Client: The target is an ATPase from a Xanthomonadales bacterium, possibly just one domain of it: MKKYLNRLFGVFTLTPFLLVASPIQAEVTSVNASGFALAFEQTIDTSAEDIYTAMTEIGSWWHPDHSWEGKAENLYMDMRVGGCFCEKLANGGFAEHLHLAYAAPGKEIRLTGGLGPLQGMGMGGAMVWTITMAAEGQKISWTYTAHGHGTQDSMKGLAPIVDMVQKQAFDRLIRYIQTGAPDA

The starting minibinder is: MKKKKKLTKEDVEEITRILSEHGFSPENIKNIIDLLQKQIEKPSLFPGIIPLLAFVFGDPMKKILEKYQ

Predicted starting complex, target first:
């Protein structure tokens, strides 16, 4: 009895984990009725100071197609208490893509809110960028946790779109840090 | 009334093409289209994927979705 159960348990454990690991998408870490979470990370051989400076230069790496005006020069970080990731609009208007909630130079930038169209859907969230020492350089971690009133089905539809937008931004940030240009 | 309540086969195919060109998996495309269809039928229960799709994918997507708003 125990030997038979142990053999079945071993095979069953491997098989169910592989099947359960058939996720919504690679960079999405959770989805439920209250929201979704995304995570990206990469270790690079660059100083924490240079990584942090690059993060604040958001108009140099954020994809302009993911903005209201489509113009990189209109995107900026206002690095102060009550600042933002913001966009200047053509007719004297403006957009606050995210609110700047916390900044620790060389260590962390924390932004809050719903990016662009998520705001009109009543979604909020937190975007956190961290820089930590690793054996082979500095680890950049990028997380976004979104929340709102909805269903698991609505969040399953939203999460992959937001993941694609932020994955492009993350990859562009890495290229900007490593080469001085965001495009591949 | 100019609003449609059901995605046409032609529009589903074009939305699928746009999403595939952006690298979305078949499973993610299914989830996006299912949510879009639910929003079109019952917008108060399934908030606002139309504005997000129009914002992210630009004029080709926006032109399709105008028929459903």
């Amino acid at each position: 009895m125990k030997k038979y159960l142990n053999r079945l348990f071993g095979v069953f454990t491997l098989t169910p984990f592989l099947l359960v690991a058939s996720p919504i998408q690679a960079e999405v870490t959770s989805v439920n009725a209250s929201g979704f979470a995304l995570a990206f990370e990469q270790t690079i051989d660059t100083s924490a100071e240079d990584i942090y400076t690059a993060m604040t230069e958001i108009g140099s790496w954020w994809h302009p197609d993911h903005s209201w005006e489509g113009k990189a020069e209109n995107l900026y970080m206002d690095m102060r208490v009550g600042g933002c990731f913001c966009e200047k609009l053509a007719n004297g208007g403006f957009a606050e893509h995210l609110h700047l909630a916390y900044a620790a130079p060389g260590k962390e930038i924390r932004l809050t809110g719903g990016l662009g169209p998520l705001q009109g859907m009543g979604m909020g969230g937190a975007m956190v960028w961290t820089i930590t020492m690793a054996a082979e350089g500095q680890k950049i971690s990028w997380t976004y946790t979104a929340h709102g009133h909805g269903t698991q089905d609505s969040m399953k539809g939203l999460a992959p779109i937001v993941d694609m937008v932020q994955k492009q931004a993350f990859d562009r940030l890495i290229r900007y840090i490593q080469t001085g240009a965001p495009d591949a | 009334m100019k609003k449609k309540k059901k995605l046409t086969k032609e529009d589903v195919e074009e939305i699928t093409r746009i999403l595939s060109e952006h690298g979305f998996s078949p499973e993610n495309i299914k989830n996006i289209i299912d949510l879009l269809q639910k929003q079109i039928e019952k917008p108060s229960l399934f908030p606002g994927i139309i504005p997000l799709l129009a914002f992210v994918f630009g004029d080709p997507m926006k032109k399709i979705l105008e028929k459903y708003q």

Consultant: All structures here are computed, and so is every verdict on whether a change helps, harms or preserves binding; none is measured.

Client: The first trial is F55Q, in the binder's third helix. F55 rests against target H66, S67, W68 and P117. What happens?

Consultant: The design is predicted to bind worse. Glutamine keeps target H66 and P117 and hydrogen-bonds to the S67 backbone, but loses W68. That bond probably cannot replace a broad aromatic face.

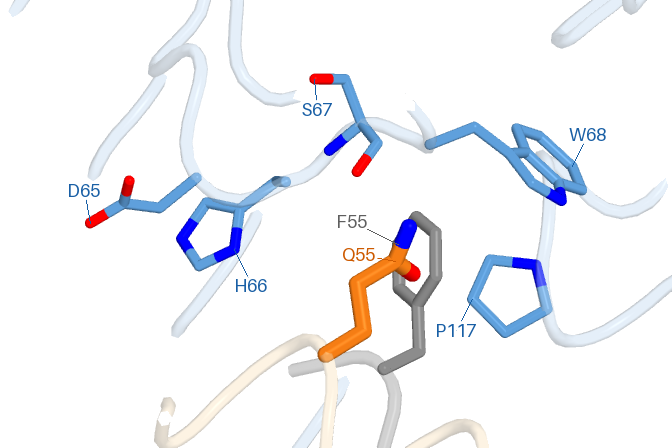
F55Q beside target D65, H66, S67, W68 and P117, with the old side chain gray, the new one orange and target residues blue. Dashes in these pictures mark polar contacts in a single prediction; some don't hold up in repeat predictions, and the text doesn't count them.

Client: What about F46Y, at a binder loop position with no steady target contact?

Consultant: The modelled interface holds about level. Tyrosine finds no lasting partner either, so its hydroxyl seems to add little. The starting sequence remains the working design.

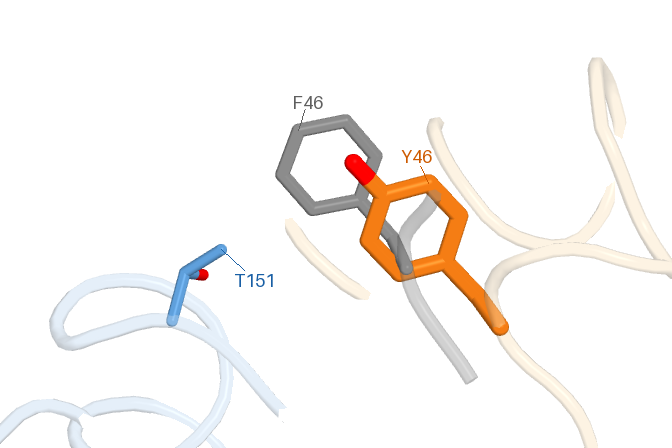
F46Y near target T151.

Client: Next is V56F, in the third helix, where valine meets target I161 and V165.

Consultant: Predicted binding is far worse. Phenylalanine keeps both partners and also reaches target H66 and P117, so more contact need not help. The ring may crowd a space suited to valine.

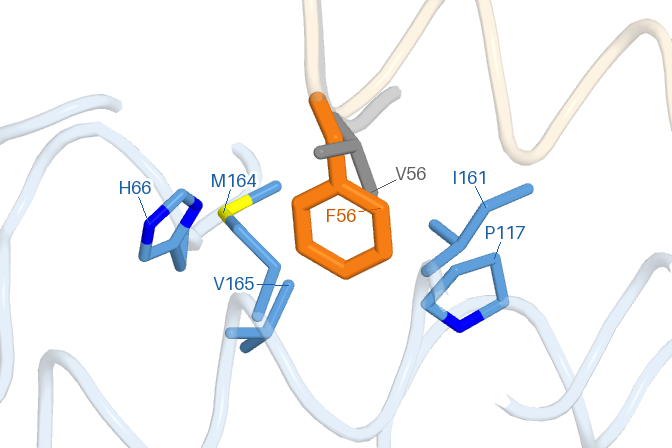
V56F among target H66, P117, I161, M164 and V165.

Client: And I32V with F57L? In the binder's second helix, I32 touches target G157, P160 and I161; in its third, F57 lies on target M164.

Consultant: The modelled interface deteriorates. L57 still meets target M164, while V32 lets go of P160. Both side chains shrink, which may loosen the packing, but their effects cannot be separated.

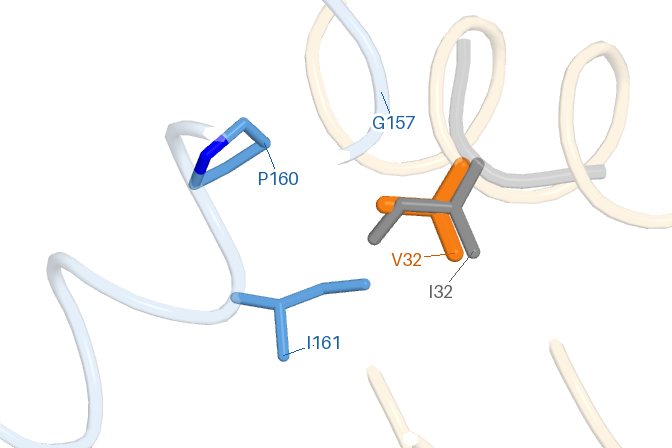
I32V with target G157, P160 and I161.

Client: Another trial combines K38I and P51R. K38, in the second helix, forms a salt bridge with target D153; P51, in the third, grazes target P117.

Consultant: That pair is predicted to bind worse. R51 reaches target W68, but I38 has no steady partner. Losing the salt bridge is a plausible cost, though replacing the proline could also matter.

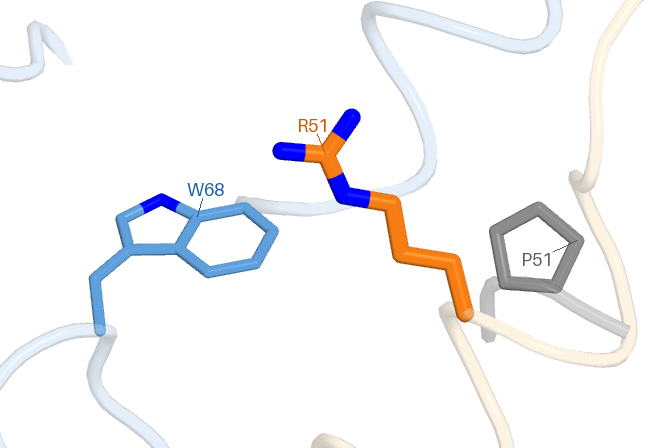
P51R beside target W68.

Client: How do L52S and F55I fare together? L52, in the third helix, contacts target P117 and I161, and F55 covers target H66 to W68 and P117.

Consultant: The modelled interface deteriorates, and the binder shifts position. S52 retains only target P117, I55 merely brushes target D65 and S67, and binder V56 leaves target I161. The helix has probably lost nonpolar bulk that seats it.

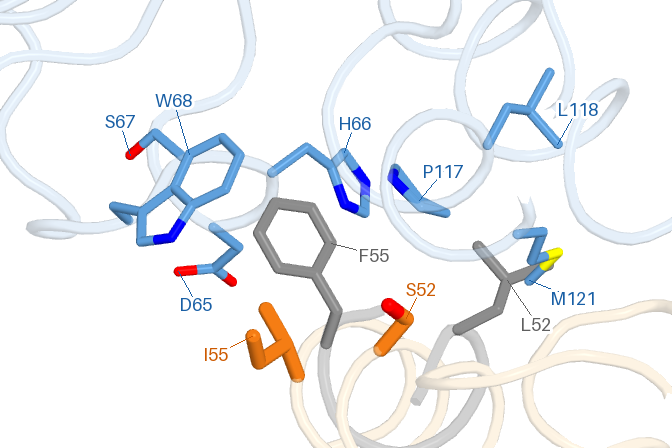
L52S and F55I near target D65 to W68, P117, L118 and M121.

Client: Suppose F55G alone removes the ring from that same patch?

Consultant: Binding is expected to be worse. Glycine only skims target D65 and H66. This again suggests the ring matters, although glycine can also destabilize a helix.

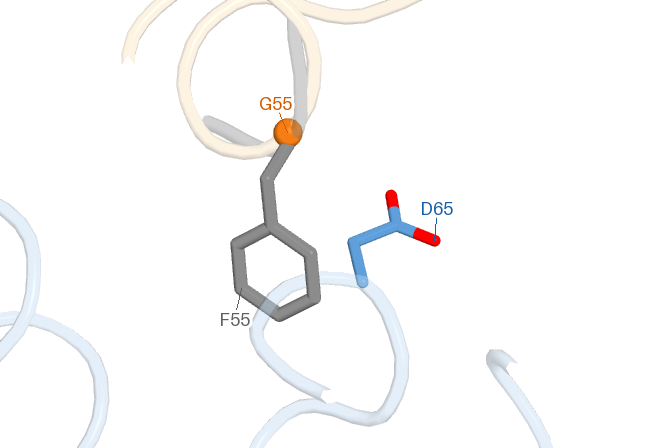
F55G near target D65, with the old binder overlaid on the new pose.

Client: And L52A by itself, shortening the leucine that touches target P117 and I161?

Consultant: Here the modelled interface deteriorates. Alanine keeps target P117 but loses I161, and binder L35 and I49 both come off target L158. Since alanine suits helices, the likely problem is its short reach.

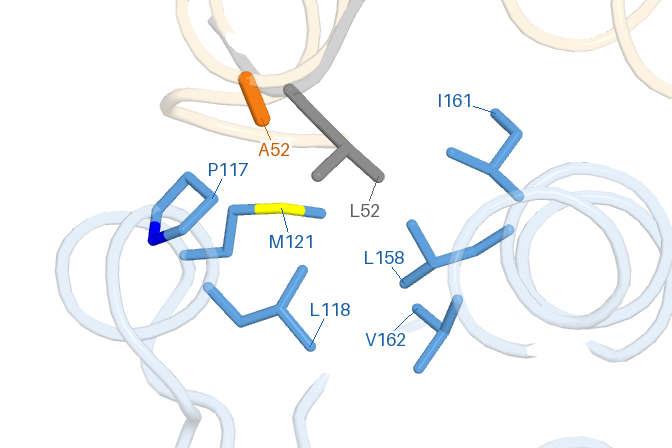
L52A facing target P117, L118, M121, L158, I161 and V162.

Client: Now K4L, in the binder's N-terminal loop, where the lysine has no regular contact with the target.

Consultant: This one is predicted to bind better and becomes the working design. Leucine makes no steady target contact either, so the contacts do not explain the gain.

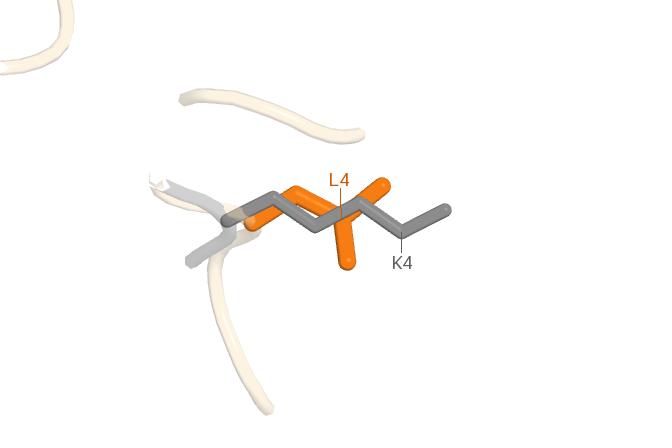
K4L, with no target residue close enough to be drawn.

Client: On that background come F24L and F46I, both in binder loops. F24 sits on target P160, I161 and M164, while F46 is just within reach of target T151 and S154.

Consultant: The modelled interface improves, and both changes join K4L in the working design. L24 keeps target P160 and M164, and I46 lightly touches target M121, H149 and G150. Binder P47 gains target M123 and S154, and binder H22 gains target M164. The smaller side chains may let their neighbours settle closer, but neither change can take the credit alone.

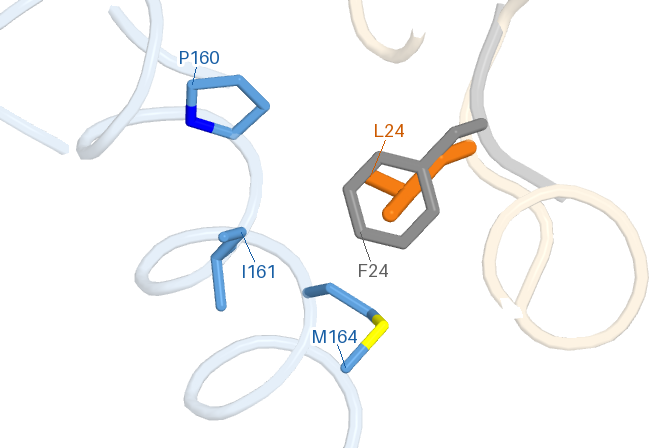
F24L against target P160, I161 and M164.

Client: What of L52G with F57L? In the working design, L52 contacts target P117, L158 and I161, and F57 contacts target I161 and M164.

Consultant: The modelled interface deteriorates sharply. G52 hardly reaches target P117, and L57 only grazes M164. Binder L24, N31 and I32 lose contacts too. Stripping bulk from the third helix probably unsettles the wider interface.

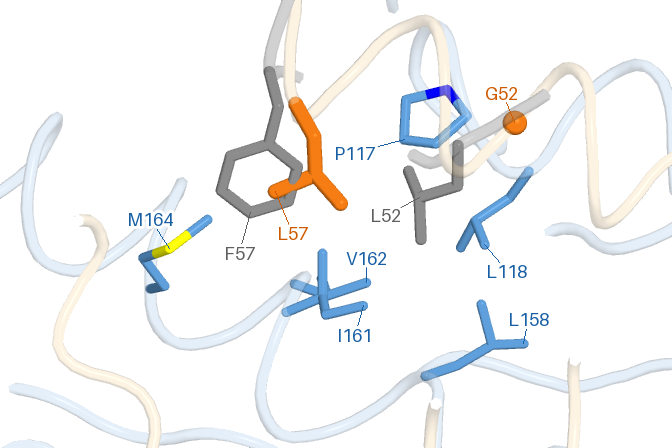
L52G and F57L with target P117, L118, L158, I161, V162 and M164.

Client: Then L53M with F57E? Both old residues, in the third helix, lean on target I161, and F57 also on M164.

Consultant: The prediction is for much worse binding. M53 keeps target I161, but E57 has no stable contact, and binder P47 and L52 lose target L158. A charge likely suits this nonpolar surface poorly, though methionine may share the blame.

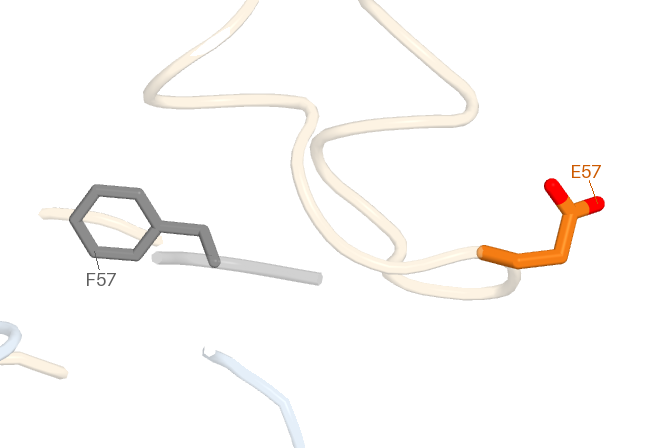
F57E, with the old binder overlaid on the new pose and no target residue near enough to be drawn.

Client: What does P51K do alone, replacing the proline that brushes target P117?

Consultant: It is predicted to bind worse. Lysine finds no steady partner, and binder L24, N31 and I32 lose target M164, K156 and P160, respectively. Proline's rigidity may help position the third helix, which would also fit the earlier trial containing P51R.

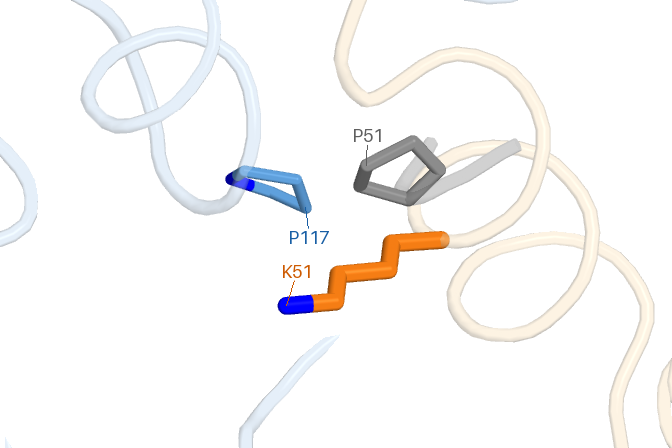
P51K near target P117.

Client: Consider I49Q with F55I. Binder I49, in a loop, nestles against target G157, L158 and I161, while F55 spans target H66 to W68 and P117.

Consultant: The modelled interface deteriorates greatly. Q49 trades its packing for a hydrogen bond to the target G157 backbone, and I55 holds only target P117. Binder P47 also loses target M121 and M123. Lost nonpolar packing at either changed position could be responsible.

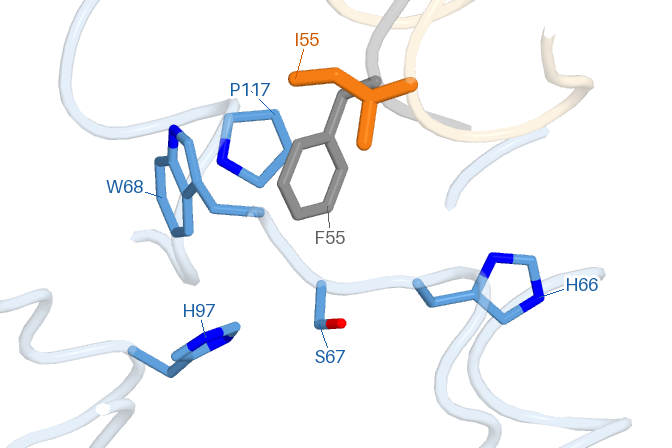
F55I beside target H66, S67, W68, H97 and P117.

Client: And N31R with P47A? N31, in the second helix, touches target K156; P47, in a loop, fits against target M121, M123, S154 and L158.

Consultant: Together they are predicted to bind far worse. R31 still meets target K156, bringing like charges together, while A47 keeps only faint contact with target M121 and S154. Repulsion, a looser loop or both could explain it.

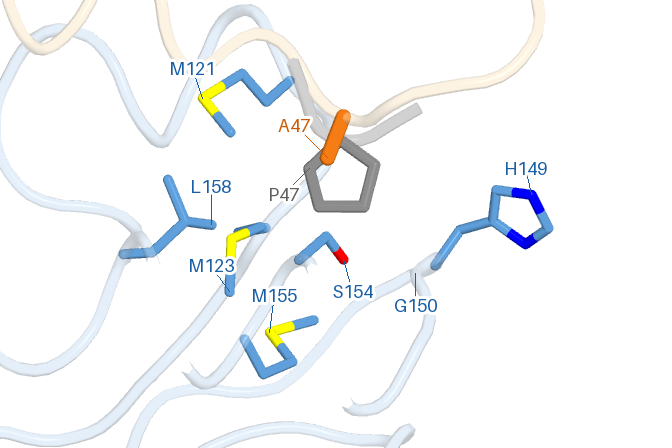
P47A among target M121, M123, H149, G150, S154, M155 and L158.

Client: Which design comes out best overall?

Consultant: The one carrying K4L, F24L and F46I, which has a confidently modelled interface and is predicted to bind far better than the start. Its sequence is: MKKLKKLTKEDVEEITRILSEHGLSPENIKNIIDLLQKQIEKPSLIPGIIPLLAFVFGDPMKKILEKYQ

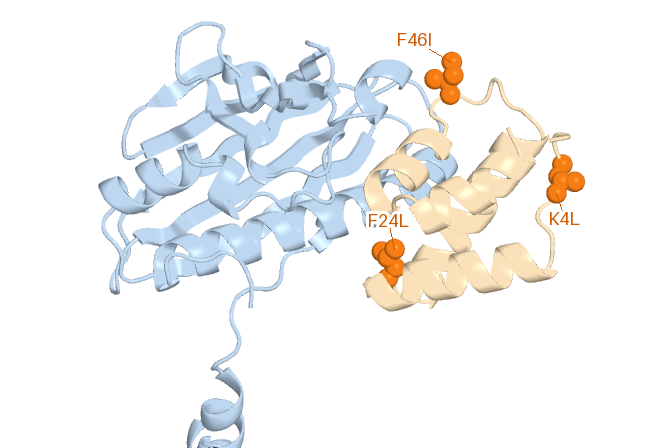
The final complex, with the target pale blue, the binder pale orange and side chains that differ from the start as orange spheres.

Client: So what does this target want from a binder?

Consultant: The predictions favor close nonpolar packing along the target helix bearing L158, P160, I161, M164 and V165, supplied by binder L24, I32, L35, I49, L52, L53, V56 and F57. Single changes give the clearest preferences on the binder: leucine's reach at 52, a compact side chain at 56, proline at 51, and an aromatic ring at 55 against target H66 to W68 and P117. Leucine at 4 is also favored, for unclear reasons.

Paired changes more tentatively support leucine at 24 with isoleucine at 46, proline at 47 against target M121 and M123, phenylalanine at 57, and lysine at 38 opposite target D153.

The predictions argue against shrinking binder residues 52 or 55, putting a ring at 56, or trading nonpolar packing for a lone hydrogen bond. Less certainly, they disfavor a charge facing target M164 and a positive side chain beside target K156.